The target is a toxin from Bifidobacterium, possibly just one domain of it.

Target sequence: MRFAPSAFRHGYTRQEAIYAIAHSVGDDQQGDDPEVRIYVGHPRAGSLDDDWLEVGCRERTHEVVIFHVMRLSDNWSYLLCQDREEKS

Starting nanobody, numbered sequentially along the chain: QVQLQESGGGLVQPGGSLRLSCAASGSIFEIMFMGWYRQDPGKGRELVALISVKRKPIYAGSVKGRFTISRDNAKNTVYLEMSSLKPEDTAVYYCNAIVMDDDEDYGDFWGQGTQVTVSS

The predicted pose of the binder on its target:
């Protein structure tokens, strides 16, 4: 698992991104690109209820690259409800 | 300090199956990710599969549909069920874990590797 320079543009840390993916409550493909997935999760244990990150990962044939970490946008806020439907 | 112990590698015929195991021990508050990379001689390590606490596994495209990763949180152990094995799956398989310790510091740990050989 690797970080592109663009992952740090908004001042979030490697640890915040890893936590958000590992504990994500939703994820989806970005448009029709099967290599790009957006994860939504909290940046740490004990986060405020509204403290959400969106994390972009490029899941390539031989690597996973985190390229995007920022405050959750409206475009991806639907992922906040996904966890109930996909947990098994 | 975290130690990863792989097991389950070996020699198998094309179309066969193997199960790899990796047990983590040491100073572990939470395992964020565990998974498998593999390496051919003279090449870099490539992703095979990763699994986290709450998310669906991530697979390399070349193994999707043939390999299944799972984890036993009570044992801090990850498994890789490999089926429909091909000669191109021959490699040293390395367990990897991203671990948060009791001080909330993150570490990236690797096992010593287990050989998988797919050959007639």
């Amino acid at each position: 698992m690797r970080f592109a320079p663009s992952a740090f543009r908004h001042g979030y840390t490697r640890q915040e991104a890893i936590y958000a993916i590992a504990h994500s409550v939703g994820d989806d493909q970005q448009g029709d690109d099967p290599e790009v997935r957006i994860y939504v999760g909290h940046p740490r244990a004990g986060s405020l209820d509204d403290d959400w990150l969106e994390v972009g990962c490029r899941e390539r044939t031989h690597e996973v690259v985190i390229f995007h970490v920022m405050r959750l946008s409206d475009n991806w806020s639907y992922l906040l409800c996904q966890d109930r439907e996909e947990k098994s | 300090q975290v130690q990863l112990q792989e097991s389950g590698g070996g020699l198998v015929q094309p179309g066969g199956s193997l199960r790899l195991s990796c047990a983590a021990s040491g100073s572990i508050f939470e395992i964020m990710f565990m998974g498998w990379y593999r390496q051919d001689p003279g090449k870099g390590r490539e992703l095979v599969a990763l699994i986290s606490v709450k998310r669906k596994p991530i697979y390399a495209g070349s193994v999707k549909g043939r390999f299944t990763i799972s984890r036993d949180n009570a044992k801090n152990t990850v498994y890789l069920e490999m089926s429909s094995l091909k000669p191109e799956d021959t490699a040293v398989y390395y367990c990897n874990a991203i671990v948060m310790d009791d001080d909330e510091d993150y570490g990236d740990f690797w096992g010593q590797g287990t050989q998988v050989t797919v050959s007639s």

Every structure and outcome here comes from prediction, and none has been measured.

## Step 1: Position 53

We begin in the binder's CDR2 with V53I, which scores above the starting design. Valine touches the target's H23, and isoleucine keeps that contact while also reaching A22. The extra methylene group plausibly covers a little more of this helix. In the binder's framework, A60 now rests against the target's H62, and G61 forms a backbone hydrogen bond with the target's T61. This design becomes the parent, the one we mutate next and compare against.

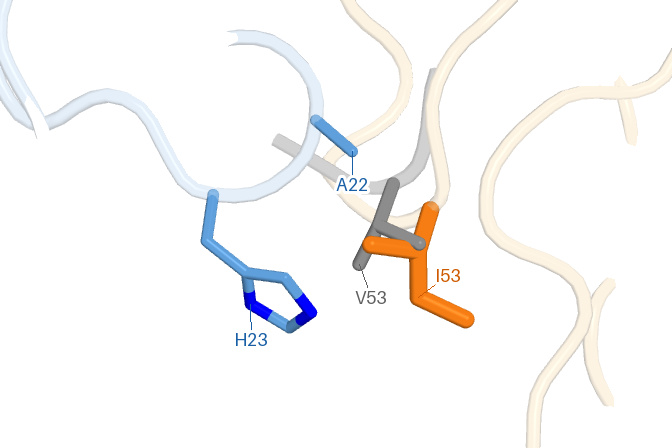
V53I beside target residues A22 and H23, with the old side chain in gray, the new one in orange and the target's residues in blue. Dashes in these pictures mark polar contacts in a single prediction; only those that persist from model to model count as bonds in the text.

## Step 2: Positions 54 and 58

Next come K54R and I58M, both in CDR2, and the pair scores above the parent. Arginine lies against the target's H23, as lysine did. Methionine keeps isoleucine's contact with the target's V64 but trades E59 for Y39 and C57, a less polar setting that may suit a flexible, hydrophobic chain. Elsewhere, the binder's K64 meets the target's E59, and the binder's Y106 gains a hydrogen bond to the target's Q15 backbone. We can't divide the credit, and both mutations go forward.

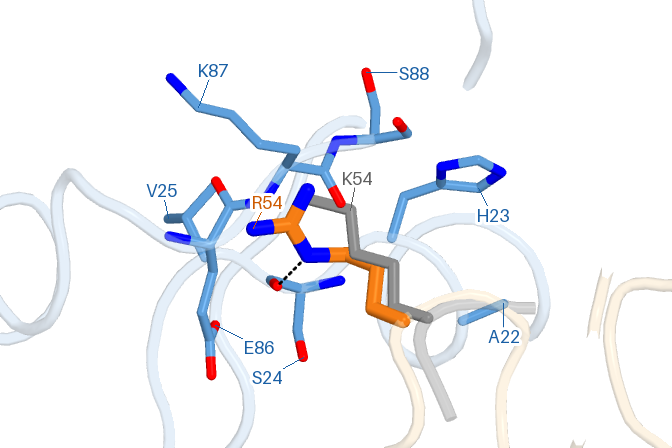
K54R with target residues including A22, H23, S24 and V25.

## Step 3: Positions 33 and 106

F33V in CDR1, together with Y106W in CDR3, scores far below the parent. The prediction can't place this binder reliably, so we have only the old contacts to reason from. F33 covers the target's M1, I18, I21 and A22, while Y106 lies against Q15 and I18 and hydrogen bonds to the Q15 backbone. Valine may leave the hydrophobic patch underfilled, and the bulkier tryptophan may fit poorly next door. Either could be responsible, and we keep neither.

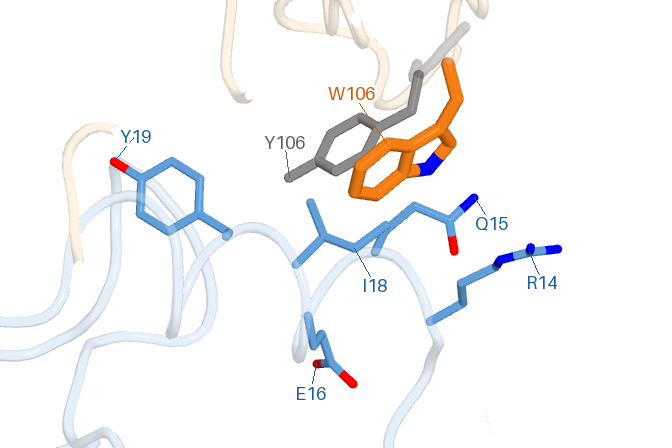
Y106W, laid onto the parent's pose, near target residues R14, Q15, E16, I18 and Y19.

## Step 4: Position 106

Now take Y106L on its own. It scores below the parent. Leucine still touches the target's Q15 and I18 and adds R14, but it has no hydroxyl to bond with the Q15 backbone. More distant contacts disappear too: the binder's K56 loses its salt bridge to D27, G61 its backbone bond to T61, and K64 its contact with E59. In this parent, then, tyrosine may help steady the whole pose, and it stays.

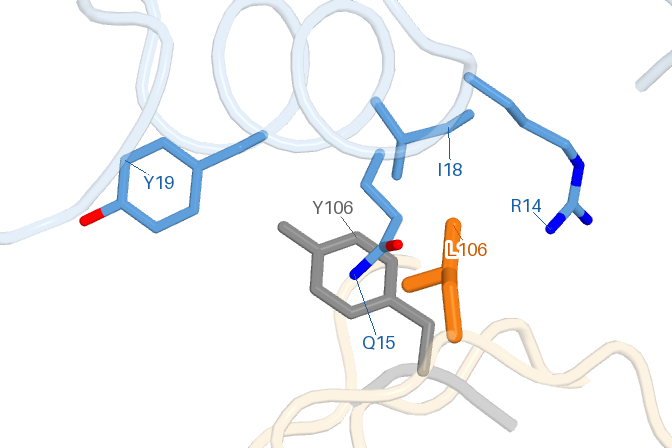
Y106L among target residues R14, Q15, I18 and Y19.

## Step 5: Positions 52 and 107

With S52T in CDR2 and G107Y in CDR3, the design scores above the parent. Serine touches the target's A22 and hydrogen bonds to its backbone. Threonine gives up that bond but contacts both I21 and A22, plausibly helped by its extra methyl group. Nearby, the binder's R54 gains a salt bridge to the target's D83, while I53 lets go of A22.

Position 107 makes no lasting contact as either glycine or tyrosine. Threonine is therefore the more visible explanation, but we can't exclude an effect of tyrosine on the loop's shape. Both mutations join the parent.

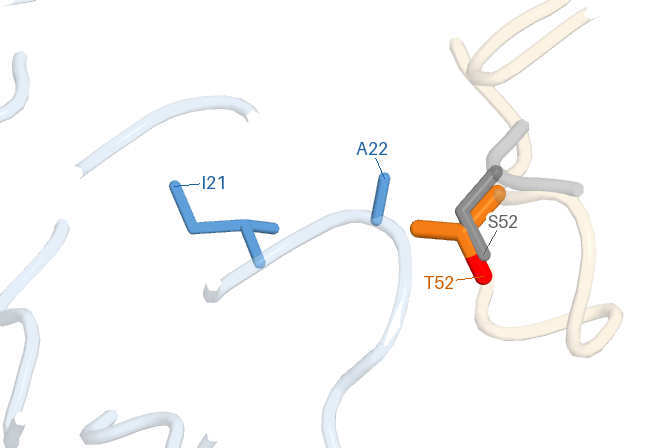
S52T next to target residues I21 and A22.

## Step 6: Position 50

L50R, in CDR2, scores far below the parent. Leucine sits against the target's M1, and with arginine there, no dependable arrangement of the complex emerges. The likely difficulty is that a long, charged side chain replaces a compact hydrophobic one beside a methionine, which offers nothing to balance the charge. We keep leucine.

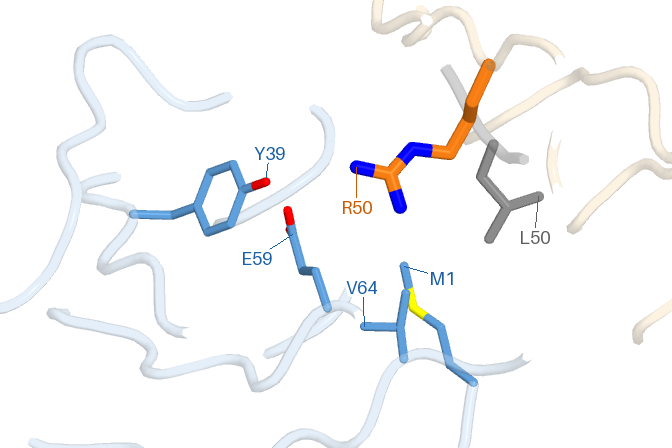
L50R with target residues M1, Y39, E59 and V64.

## Step 7: Position 33

Here the mutation is F33I, and it scores about level with the parent. The phenyl ring contacts the target's M1, I18, I21 and A22, whereas isoleucine only grazes M1, I18 and A22. Elsewhere, the backbone of the binder's Y59 gains a hydrogen bond to the target's E59.

You might expect such thinning of contacts to cost more, and the structure doesn't clearly tell us why it is tolerated. An aromatic ring is evidently not required here. With no gain, though, F33 stays.

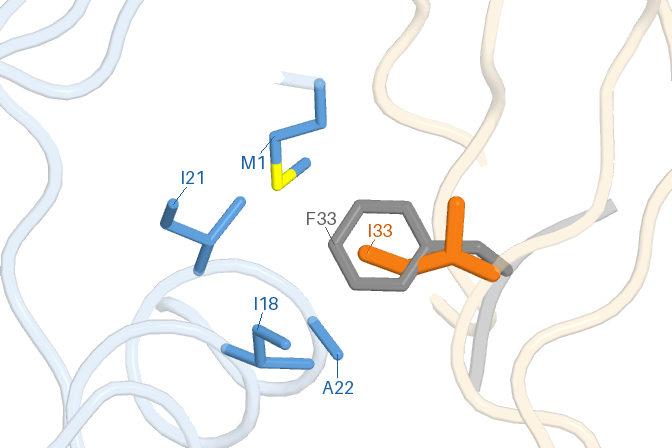
F33I facing target residues M1, I18, I21 and A22.

## Step 8: Positions 28 and 106

I28G in CDR1, combined with Y106L, scores much the same as the parent. Position 28 has no persistent target contact before or after. Leucine at 106 again loses the bond to the target's Q15 backbone while touching R14, Q15 and I18. The binder's I53 regains A22, and its M100 picks up Q15.

Recall that Y106L alone scored below its parent in step 4. Both the parent and the accompanying mutation differ now, so we can't say what offsets it. The value of the tyrosine seems to depend on context. The parent is unchanged.

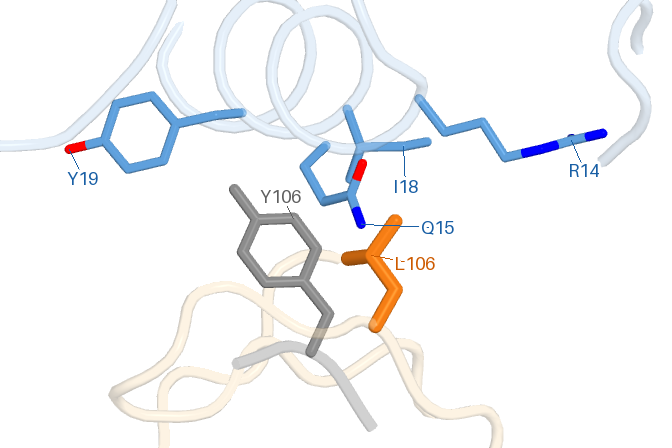
Y106L alongside target residues R14, Q15, I18 and Y19.

## Step 9: Position 58

The single mutation M58E scores far below the parent. In the parent, this CDR2 methionine nestles against the target's I21, Y39 and C57. The glutamate variant has no trustworthy placement, but we can infer a reason from the neighborhood. A carboxylate would have to shed water in a largely nonpolar spot, with the target's own acidic E59 close by. Methionine remains.

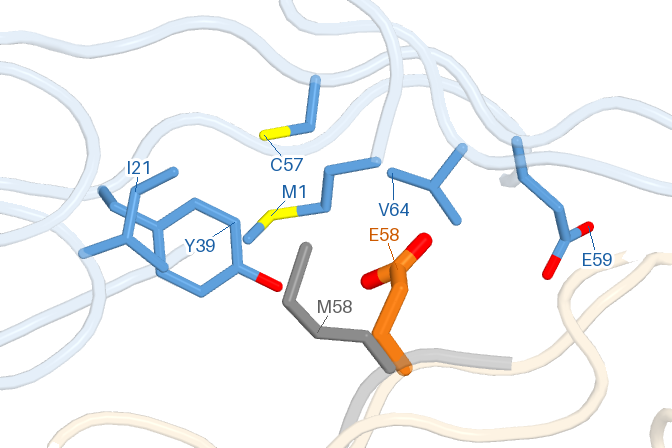
M58E, overlaid on the parent's pose, with target residues M1, I21, Y39, C57, E59 and V64.

## Step 10: Positions 32 and 33

Changing two CDR1 neighbors, M32V and F33W, gives a design that scores far below the parent. Methionine spans the target's I18, Y19 and A22, but valine reaches only A22. Tryptophan keeps M1, I21 and A22 and loses I18. So neither position touches I18 any longer, and the binder's Y106 also loses its bond to the Q15 backbone.

New contacts from the binder's M58 to M1, and from its E104 to R44 and A45, don't make up the difference. Poorer coverage of the helix is a reasonable explanation, though we can't pin it on one mutation. Both are dropped.

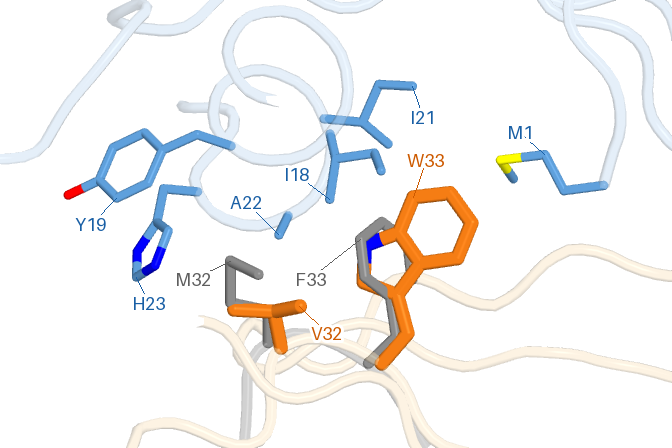
M32V and F33W against target residues M1, I18, Y19, I21, A22 and H23.

## Step 11: Positions 54 and 106

R54E with Y106R scores below the parent. Glutamate still touches the target's H23, but loses arginine's hydrogen bond to that residue's backbone and its salt bridge to D83. It also brings a negative charge toward that aspartate. At 106, arginine retains only I18 and gives up Q15.

The binder's M100 shifts from Y19 to Q15, and its E104 forms a salt bridge with the target's R44. Either mutation could account for the decline, and neither goes forward.

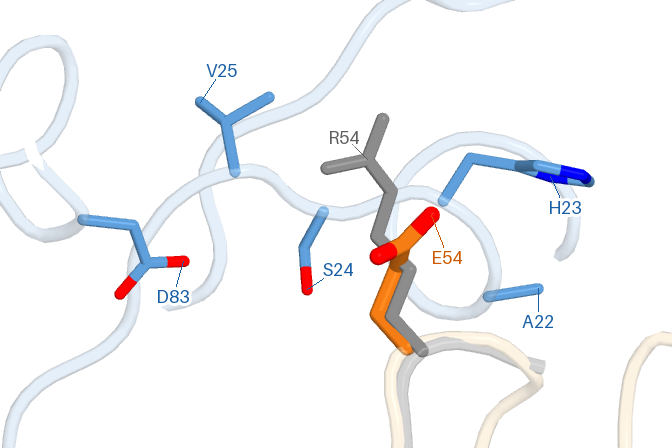
R54E near target residues A22, H23, S24, V25 and D83.

## Step 12: Positions 50 and 57

The CDR2 pair L50F and P57H scores below the parent. Phenylalanine keeps leucine's contact with the target's M1 and adds V64. Histidine, like proline, just brushes Y39. The binder's K56 gains contacts with D27 and Y39, and its M58 with E59.

Notice that contacts are added and the design still slips, so they don't explain the result. The larger ring may crowd the site, or the loop may miss proline's rigidity. We stay with the parent.

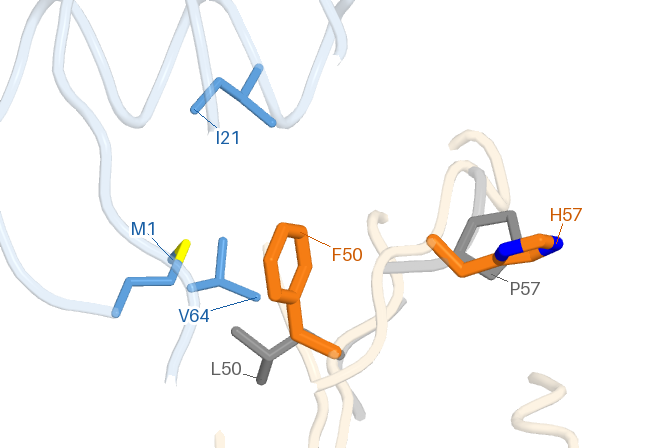
L50F and P57H with target residues M1, I21 and V64.

## Step 13: Positions 30 and 32

In CDR1, E30Y plus M32P scores far below the parent. Tyrosine preserves glutamate's hydrogen bond to the target's H23 and also lies against Y19 and H23. Proline, however, loses methionine's contacts with I18 and Y19 and only skims A22. The binder's Y106 again loses its bond to the Q15 backbone.

Position 32 is the natural suspect, since proline both shortens the side chain and constrains the loop, but the pair doesn't isolate it. Neither mutation is kept.

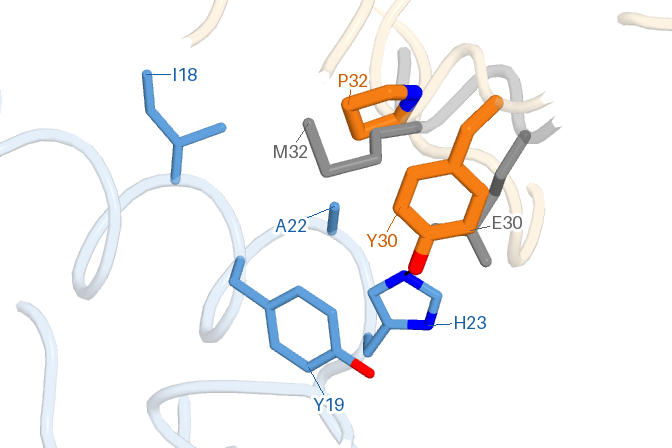
E30Y and M32P beside target residues I18, Y19, A22 and H23.

## Step 14: Position 50

L50D scores far below the parent. Leucine's contact with the target's M1 gives way to a complex the prediction can't settle. Put this beside L50R: a long positive side chain and a short negative one both fail as single mutations. That suggests the site wants hydrophobic contact and tolerates neither charge. Leucine stays.

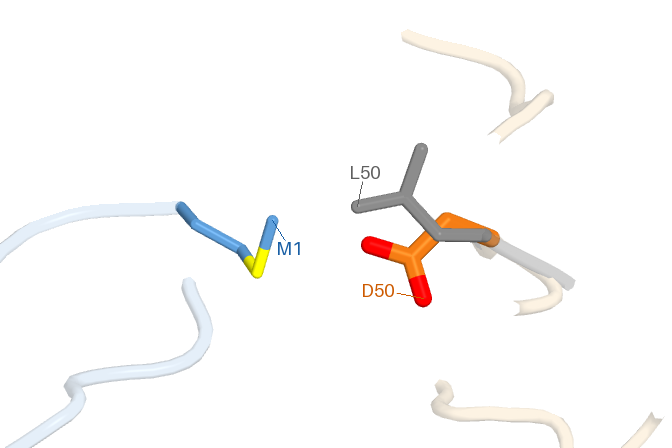
L50D, placed on the parent's pose, next to target residue M1.

## Step 15: Positions 57 and 100

Pairing P57I in CDR2 with M100G in CDR3 scores below the parent. Position 57 remains peripheral, with isoleucine lightly touching the target's Y39 and E59. Glycine removes the side chain that rested on the target's Y19 and has no stable contact of its own. The binder's E104 meets R44, while its Y106 loses the Q15 backbone bond.

A looser CDR3 could explain this. But both variants lacking P57 have fallen short, so the proline may matter too. We retain both original residues.

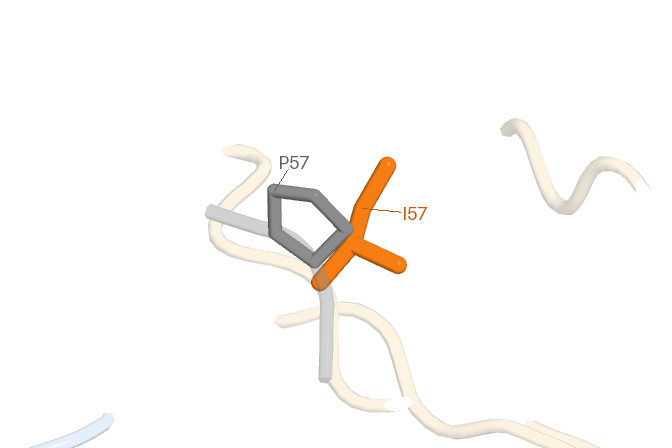
P57I, with no target residue close enough to be drawn.

## Step 16: Positions 50 and 54

Together, L50H and R54K score far below the parent. Histidine makes only glancing contact with the target's M1. Lysine keeps the positive charge and still touches H23, yet forms neither the H23 backbone bond nor the D83 salt bridge. The binder's I53 regains A22.

A polar residue at 50 fits the pattern we saw with arginine and aspartate, although the lysine may contribute. Both mutations are set aside.

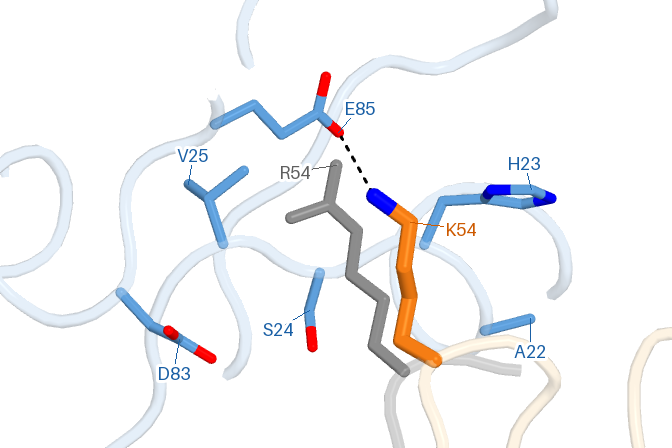
R54K with target residues A22, H23, S24, V25, D83 and E85.

## Step 17: Positions 54 and 59

R54M and Y59F, both in CDR2, score on a par with the parent. Methionine keeps the contact with the target's H23 but loses the backbone bond and the D83 salt bridge. Phenylalanine, like tyrosine, only grazes E59 and V64. The binder's K56 gains contact with D27, and its M58 with M1.

So the salt bridge looks dispensable, at least in this combination. That cautions us against blaming its loss alone for steps 11 and 16. The parent stands.

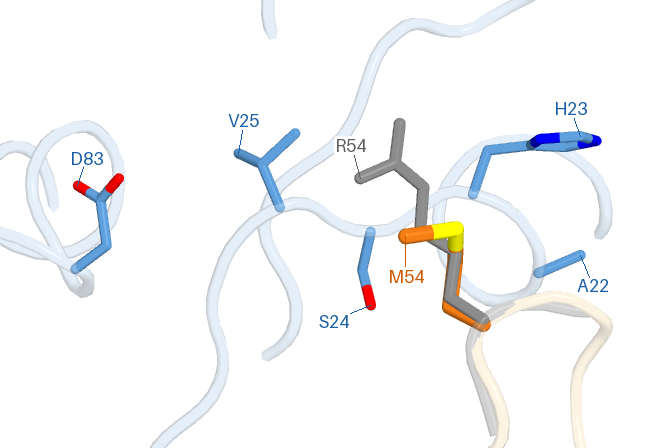
R54M near target residues A22, H23, S24, V25 and D83.

## Step 18: Positions 32 and 106

M32Y in CDR1 with Y106F in CDR3 scores far below the parent. Tyrosine at 32 keeps the target's Y19 and A22 but exchanges I18 for H23. Phenylalanine at 106 touches R14, Q15 and I18, without the hydroxyl needed for the backbone bond. The binder's F33 loses I18, L50 loses M1, and M100 moves from Y19 to Q15 and I18.

Since step 8 tolerated losing that hydroxyl, I would suspect the ring at 32 of disturbing its neighbors, though that remains an inference. Neither mutation is adopted.

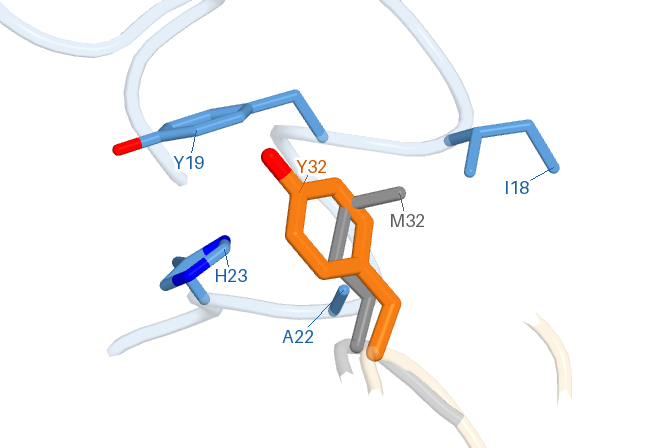
M32Y facing target residues I18, Y19, A22 and H23.

## What this target wants

The best design is the one from step 5, carrying S52T, V53I, K54R, I58M and G107Y. It scores far above the starting nanobody, and its interface is predicted with confidence.

Final sequence: QVQLQESGGGLVQPGGSLRLSCAASGSIFEIMFMGWYRQDPGKGRELVALITIRRKPMYAGSVKGRFTISRDNAKNTVYLEMSSLKPEDTAVYYCNAIVMDDDEDYYDFWGQGTQVTVSS

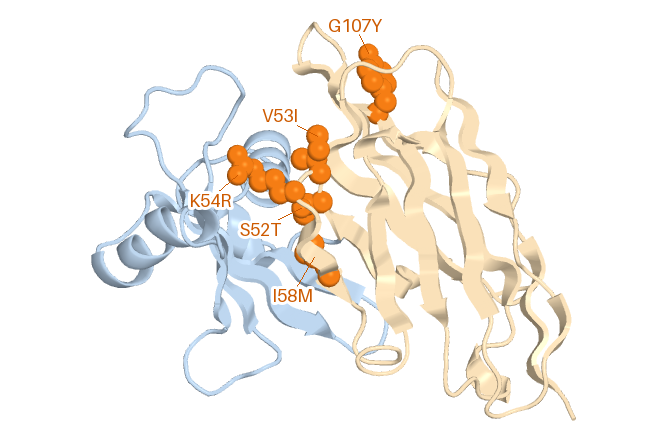
The final complex, with the target in pale blue, the binder in pale orange and the side chains that differ from the start as orange spheres.

The predictions favor hydrophobic cover over the target's I18, Y19, I21 and A22, and over neighboring M1. On the binder, that means methionine at 32, phenylalanine or isoleucine at 33, and leucine at 50. They also favor isoleucine at 53 against H23 and, as parts of successful pairs, threonine at 52 and methionine at 58, which reaches I21, Y39 and C57.

Around that core, the modelled polar contacts run from the binder's E30 to H23, R54 to H23 and D83, K56 to D27, and Y106 to the Q15 backbone. Arginine at 54 and tyrosine at 106 are the choices to keep, although methionine and leucine, respectively, can be tolerated in some combinations. The framework takes part as well, with Y37 bonding to the target's M1 backbone, and E46, L47, A60, G61, S62 and K64 engaging the stretch from E59 to V64. Those positions were never varied.

Above all, the predictions argue against charge at 50 and an acid at 58. Every design that replaces M32 also falls far short, as do those with valine or tryptophan at 33, and those that replace P57 slip too, though all of these carry a second mutation. Extra contacts alone are no guarantee of a better design, and the ones the predictions favor leave the hydrophobic core closely fitted.